Researcher: One methionine stands out on our target, a MoaD/ThiS family protein from Bacillota, because the starting minibinder meets both its backbone and its side chain.

The target sequence is: MQVINTGNVPDKKLITVVLRSHINPSPNLEGFSIGKKMQVKLPYDMCLDEFLKTFFHENLNEIGLIAINGRMVNSRRTLSEGDFIDIFSRIAGG

The binder starts as: DRTITIFAKVNADALLAGGREAVTFESDDPNPPEALLDAIAAELVEMVRSDDPRDEFYVDAGDRRYEVFAFWSEDNDRDFGVHVRLVGEDAAQ

Structure prediction before any mutation:
């Protein structure tokens, strides 16, 4: 019986990003607060669109502006170690 | 307790050529104060003209103060996003 080895998956390849969001994540993140910075560990080479679908999928329509390191970005951006992700609401409550 | 949020995506050259009318502001208030929109556009024009970009500043309209976030696109140095919120002032009933 030959064991099939799927190759070297770098299961320890994580990056750490800083998230500040003015929109609640979905599902909830432990330790998250609106407008407060928190660190999030992500798989290496995760794209922004994957990040949004993972952490904000039911609230995607609330997103108005996404900045990474002080620059407006699009969803195709690959995330890197130390990126500061800032998410602003399109519509505020009130 | 009522707040207003204003959002826009802006091209700098269009803003300089057409002023406020070149900007499509989205708002959770269907009738945002005209003076507020004028003040926002004026500060954005000044930001673009000064070639001294700021990512956060304040505008005053009436007796209220608003915080403006302006983020330049990483893909295009002539596009930027704008988000505006009412700052801590009790402007609601």
């Amino acid at each position: 019986m030959q064991v099939i080895n799927t190759g070297n998956v770098p299961d320890k390849k994580l990056i750490t990003v800083v998230l500040r969001s003015h929109i609640n994540p979905s599902p909830n993140l432990e330790g998250f607060s609106i407008g407060k910075k928190m660190q999030v560990k992500l798989p290496y080479d995760m794209c922004l669109d994957e990040f949004l679908k993972t952490f904000f999928h039911e609230n995607l329509n609330e997103i108005g502006l996404i900045a990474i390191n002080g620059r407006m970005v699009n969803s195709r951006r690959t995330l890197s170690e130390g990126d500061f992700i800032d998410i602003f609401s399109r519509i505020a409550g009130g | 307790d009522r707040t207003i949020t204003i959002f826009a995506k802006v091209n700098a050259d269009a803003l300089l050529a057409g002023g406020r009318e070149a900007v499509t502001f989205e708002s959770d208030d269907p009738n945002p104060p005209e003076a507020l929109l004028d003040a926002i556009a004026a500060e954005l024009v000044e930001m673009v003209r000064s070639d001294d970009p700021r990512d956060e500043f304040y505008v005053d309209a009436g007796d209220r103060r608003y915080e403006v976030f302006a983020f330049w696109s990483e893909d295009n140095d002539r596009d930027f996003g704008v988000h505006v919120r009412l700052v801590g002032e009790d402007a609601a009933q």

Modeller: That is target M72. Binder W72 and E74 hydrogen-bond to its backbone, while binder F71 lies against its side chain and target L65, A67, G70 and F88. All structures and outcomes here are computed, not measured.

Researcher: Is the E74L variant a stronger binder than the starting design?

Modeller: No, it is predicted to be far weaker. In its binder loop, E74 also touches target V73 and forms a salt bridge with target R77. Leucine brings grease where there was charge, which may be the trouble, but the variant has no reliable pose to inspect.

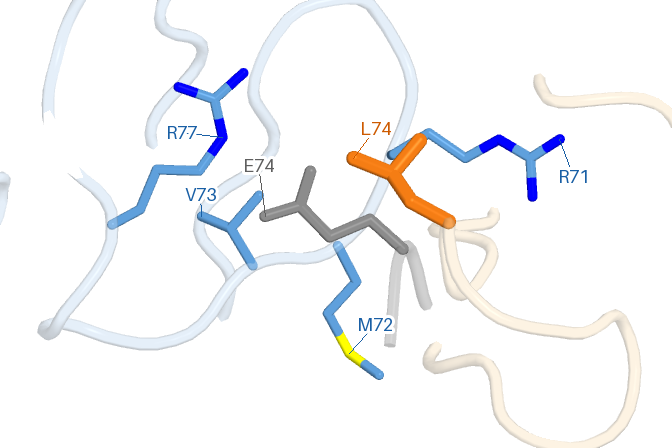
E74L laid onto the earlier pose near target R71, M72, V73 and R77, with the old side chain gray, the new one orange and target residues blue. Only one of the repeated predictions is pictured each time, with dashes for its possible hydrogen bonds; the text counts only contacts that most of the models share.

Researcher: Any binding penalty from L15E?

Modeller: None; the prediction is a bonus, and we keep it. Neither residue at this loop position makes steady contact with the target, so the effect is presumably indirect. Elsewhere, binder T5 and S73 gain hydrogen bonds to target S89 and R71, and binder F7 settles against target M72. Binder D75 loses its bond to target N74.

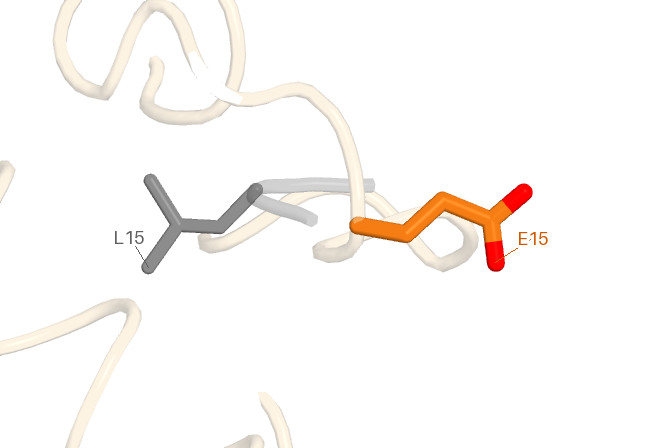
L15E, with the old binder laid onto the new pose and no target residue close enough to draw.

Researcher: If we swap in E74D, does the binder hold on any differently?

Modeller: Not really; the modelled hold is about the same, so E74 stays. The shorter aspartate keeps the contacts with target M72 and V73 but loses the salt bridge to R77. That bridge seems dispensable, at least while the residue remains acidic.

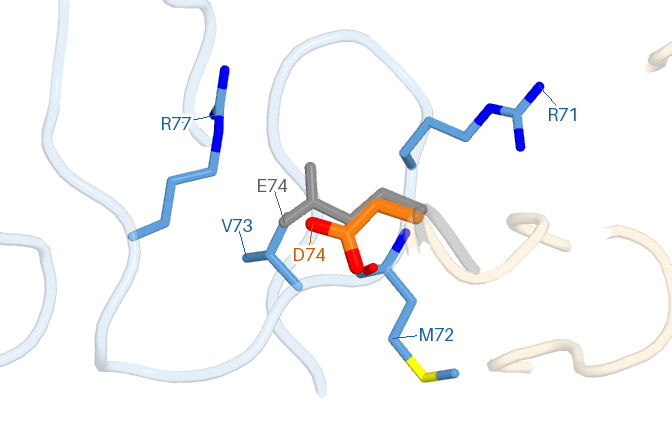
E74D beside target R71, M72, V73 and R77.

Researcher: Does W72R bind more strongly than the best design so far?

Modeller: Yes, it is predicted to, and it carries forward. On the binder's fourth strand, tryptophan rests against target R71. Arginine replaces that packing with a hydrogen bond involving the backbone, and keeps the pairing with target M72. Binder P53 now meets target R71, and binder D75 regains target N74. These additions may outweigh having two positive residues as neighbours.

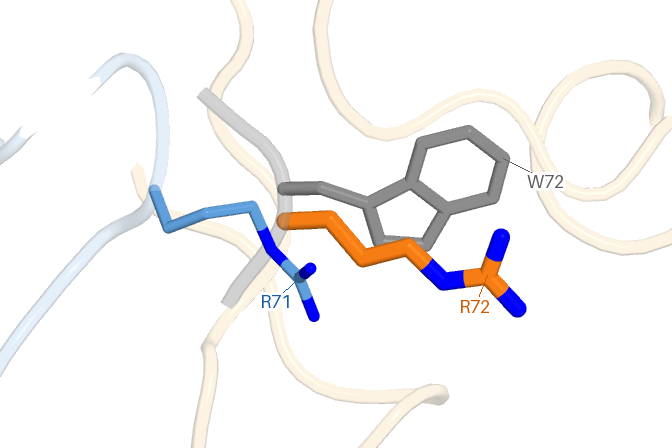
W72R beside target R71.

Researcher: Is there a cost to D29R?

Modeller: No predicted cost, and no bonus either, so D29 stays. This loop aspartate lies against target I91, which arginine only grazes, and binder R72 loses its hydrogen bond to target R71. Neither contact appears decisive here.

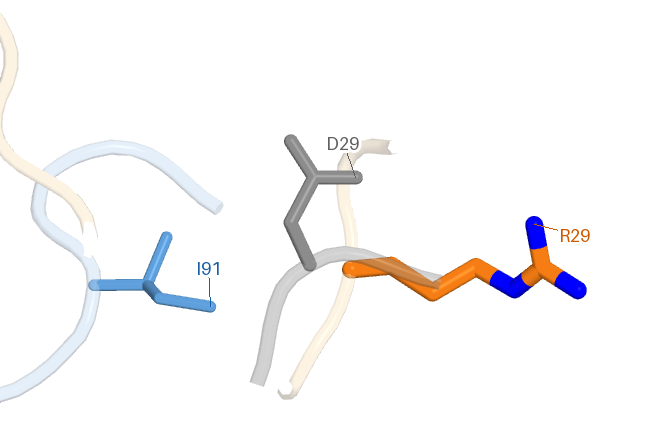
D29R beside target I91.

Researcher: Does D28I, next door, alter the hold?

Modeller: Yes, the modelled binder loses hold, so we drop it. D28 touches target I91 and hydrogen-bonds to its backbone. Isoleucine's side chain cannot make that bond and scarcely reaches I91, suggesting that a polar group suits this spot. Binder T5 also loses target G64, and binder P53 loses target R71.

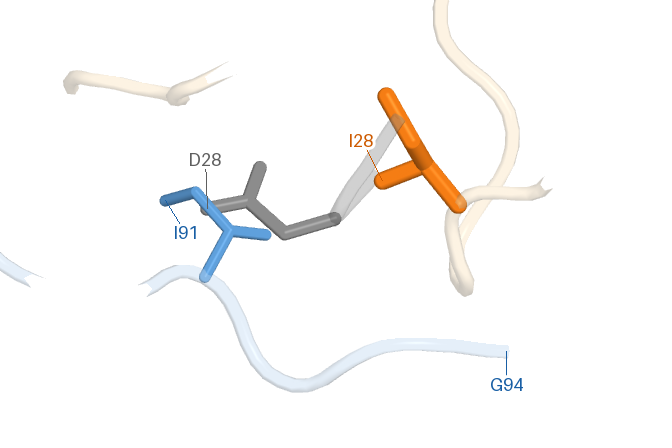
D28I near target I91 and G94, with the old binder laid onto the new pose.

Researcher: Is R54Y stronger than the best design so far?

Modeller: No, it is predicted to be equivalent, and R54 stays. From the binder's third strand, arginine leans on target G70, while tyrosine only brushes it. That contact probably contributes little.

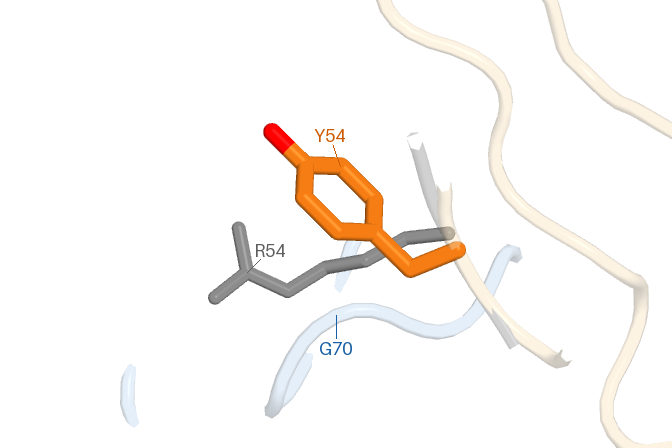
R54Y beside target G70.

Researcher: Any penalty from R72D?

Modeller: Yes, a predicted penalty, so R72 remains. Aspartate keeps the backbone pairing with target M72 and forms a salt bridge with target R71. However, the hydrogen bond to R71 goes, as does binder P53's packing against it. Those losses might matter, but the contacts don't settle it. An attractive charge pair is no guarantee of improvement.

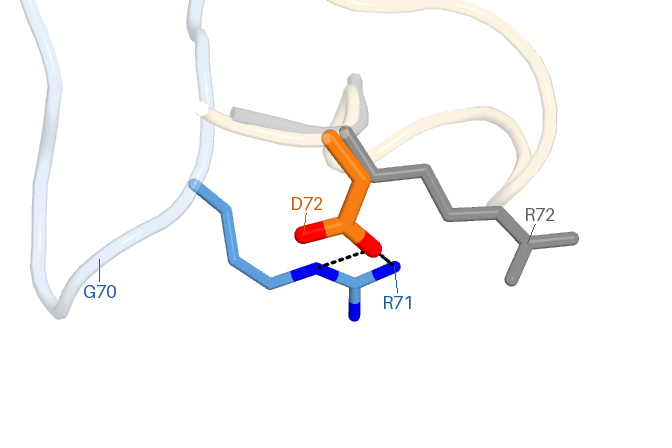
R72D beside target G70 and R71.

Researcher: With T3S swapped in, is the grip any different?

Modeller: Yes, it is expected to hold better, and we keep it. On the binder's first strand, threonine hydrogen-bonds to the backbone of target R90. Serine instead bonds to target S89 and pairs its backbone with target A92. Binder I4 gains packing on target I91, and binder T5 pairs with target R90's backbone. Removing a methyl group may let the strand lie more snugly along the target's tail.

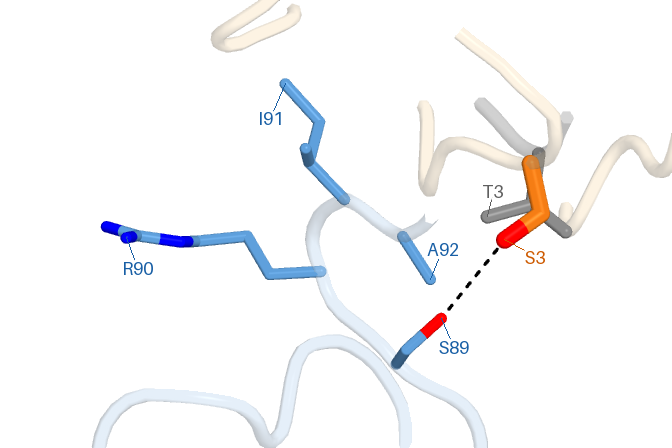
T3S beside target S89, R90, I91 and A92.

Researcher: Does P53L/H83R beat the best design so far?

Modeller: No, it is computed to be weaker and is set aside. In a binder loop, leucine loses proline's contact with target R71. On the fifth strand, arginine keeps histidine's contact with target F88 and adds L65. Binder T5 also loses its backbone pairing with target R90. With both changes made together, neither can take the blame alone.

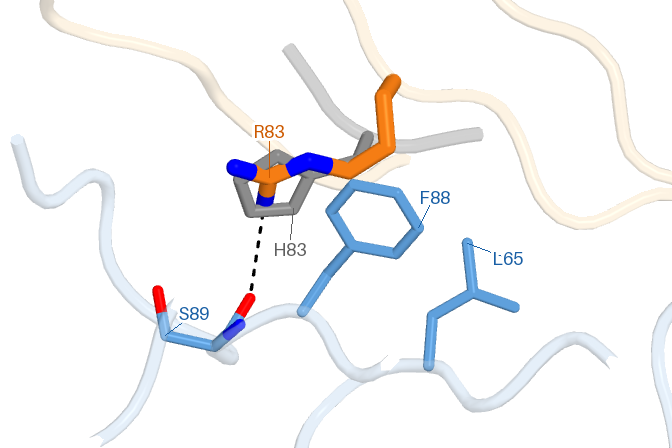
H83R beside target L65, F88 and S89.

Researcher: Does D1S/P53G carry a penalty?

Modeller: None; it brings a predicted gain, and both changes stay. At the binder's tip, aspartate skims target A92 and G93, and serine skims G94 as well. Glycine trades proline's packing on target R71 for glancing contact with G70 and R71. Such faint contacts don't explain the gain or show which change earns it, but proline's packing is evidently not essential.

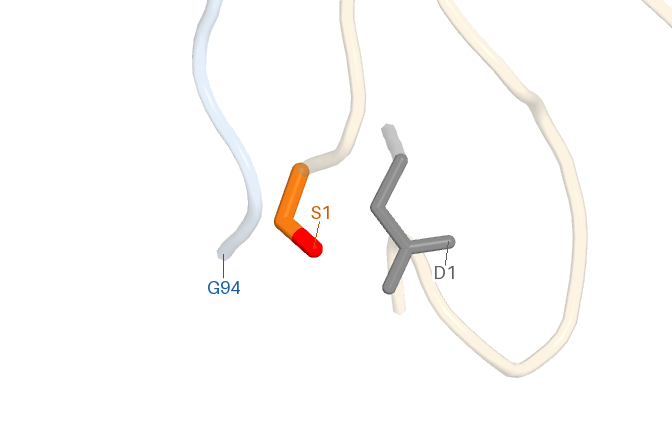
D1S near target G94, with the old binder laid onto the new pose.

Researcher: If we swap in F71L/E74Q, does the hold change?

Modeller: Yes, the predicted hold is far weaker, so both are dropped. Leucine reaches only target A67 and F88, giving up the ring's contacts with L65, G70 and M72. Glutamine turns the salt bridge with target R77 into a hydrogen bond, and binder T5 loses target G64 and R90. Poorer hydrophobic coverage and the missing charge are both plausible causes.

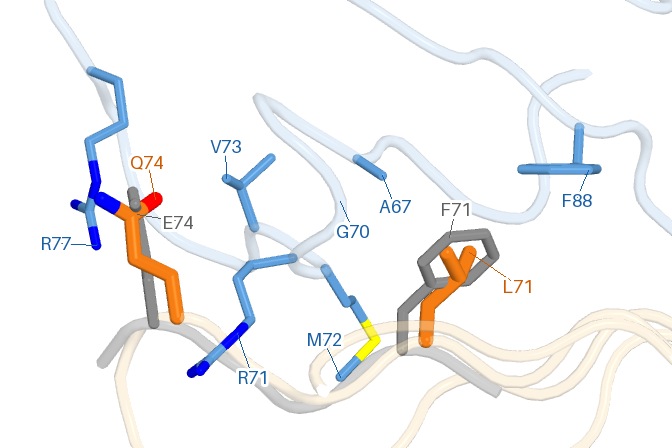
F71L/E74Q amid target A67, G70, R71, M72, V73, R77 and F88.

Researcher: Is D28N/H83F stronger than the best design so far?

Modeller: No, weaker by prediction, and we leave it. By now binder D28 forms a salt bridge with target R90, whereas neutral asparagine finds no lasting contact. Phenylalanine touches target F88 just as histidine does. Losing the acid would fit the D28I result, though this pair doesn't isolate it.

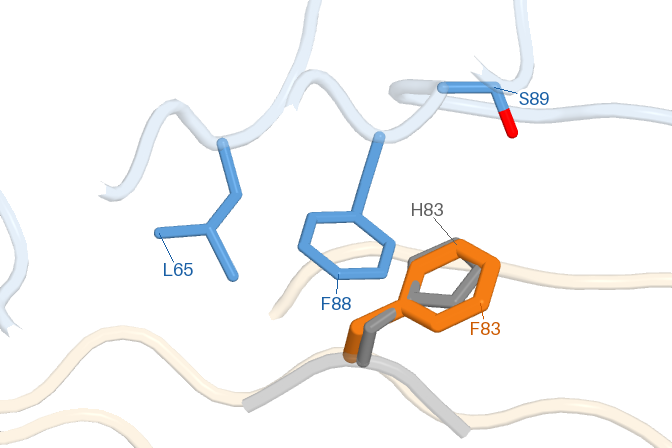
H83F beside target L65, F88 and S89.

Researcher: Any binding penalty from E74Y?

Modeller: Yes, a large predicted one, so E74 stays. Tyrosine keeps the backbone bond to target M72 and lies against R71 and R77, but loses the salt bridge and the V73 contact. Since aspartate is tolerated and leucine is not, I infer that negative charge near these arginines matters more than any particular bridge.

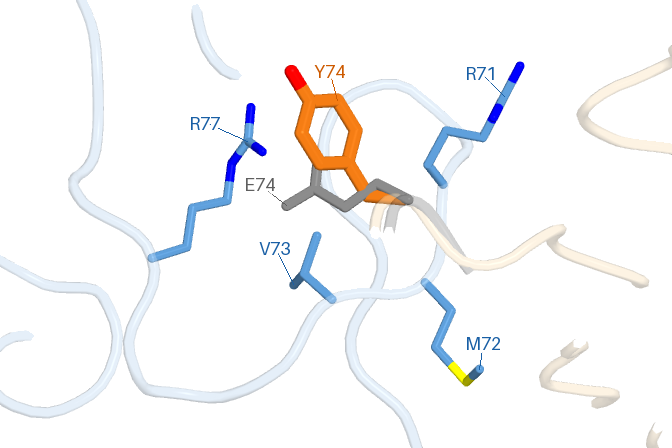
E74Y beside target R71, M72, V73 and R77.

Researcher: Does swapping in D75Q affect the grip?

Modeller: Not really; it is modelled much as before, and D75 stays. This loop aspartate hydrogen-bonds to target N74, which glutamine hardly touches. Both the bond and the charge seem optional here.

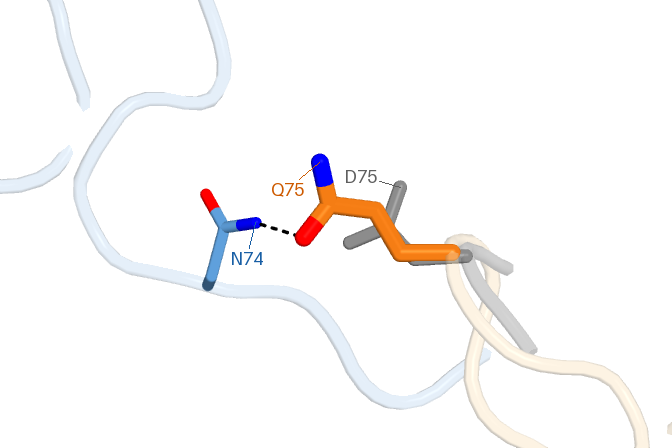
D75Q beside target N74.

Researcher: Is F71Y a stronger binder than the best design so far?

Modeller: No, the prediction is equivalent, so F71 stays. Tyrosine preserves all the ring's packing and adds a hydrogen bond to target D86. That bond may merely repay the cost of taking the hydroxyl out of water.

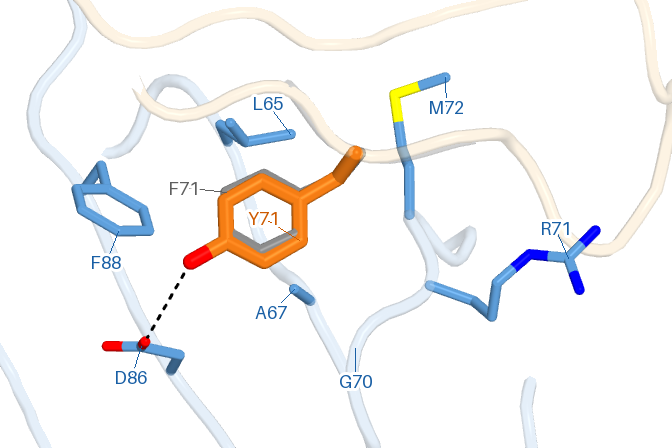
F71Y amid target L65, A67, G70, R71, M72, D86 and F88.

Researcher: Which design comes out best overall?

Modeller: The one carrying D1S/T3S/L15E/P53G/W72R, predicted to bind far better than the start, with a confidently modelled interface.

Its sequence is: SRSITIFAKVNADAELAGGREAVTFESDDPNPPEALLDAIAAELVEMVRSDDGRDEFYVDAGDRRYEVFAFRSEDNDRDFGVHVRLVGEDAAQ

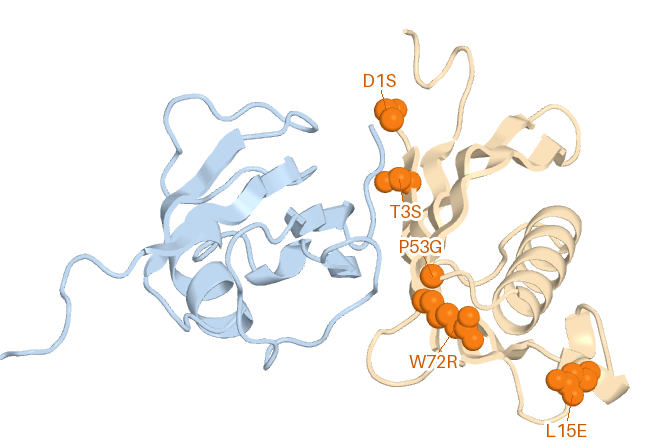
The final complex, with the target pale blue, the binder pale orange and side chains that differ from the start as orange spheres.

Researcher: So what does this target want from a binder?

Modeller: The predictions favor an aromatic ring, phenylalanine or tyrosine, at binder position 71, covering target L65, A67, G70, M72 and F88, with binder F7 and H83 alongside. Binder positions 72 and 74 pair with target M72's backbone, with arginine preferred at 72 and an acid at 74. Along the target's tail, from S89 to A92, they favor a closely paired first strand with serine at binder position 3, and aspartate at 28 near target R90. Binder positions 29, 54 and 75 look more forgiving.

They argue against leucine or tyrosine at binder position 74, aspartate at 72 and isoleucine at 28. Shrinking the ring at 71 also looks risky, although that change appears only as part of a pair.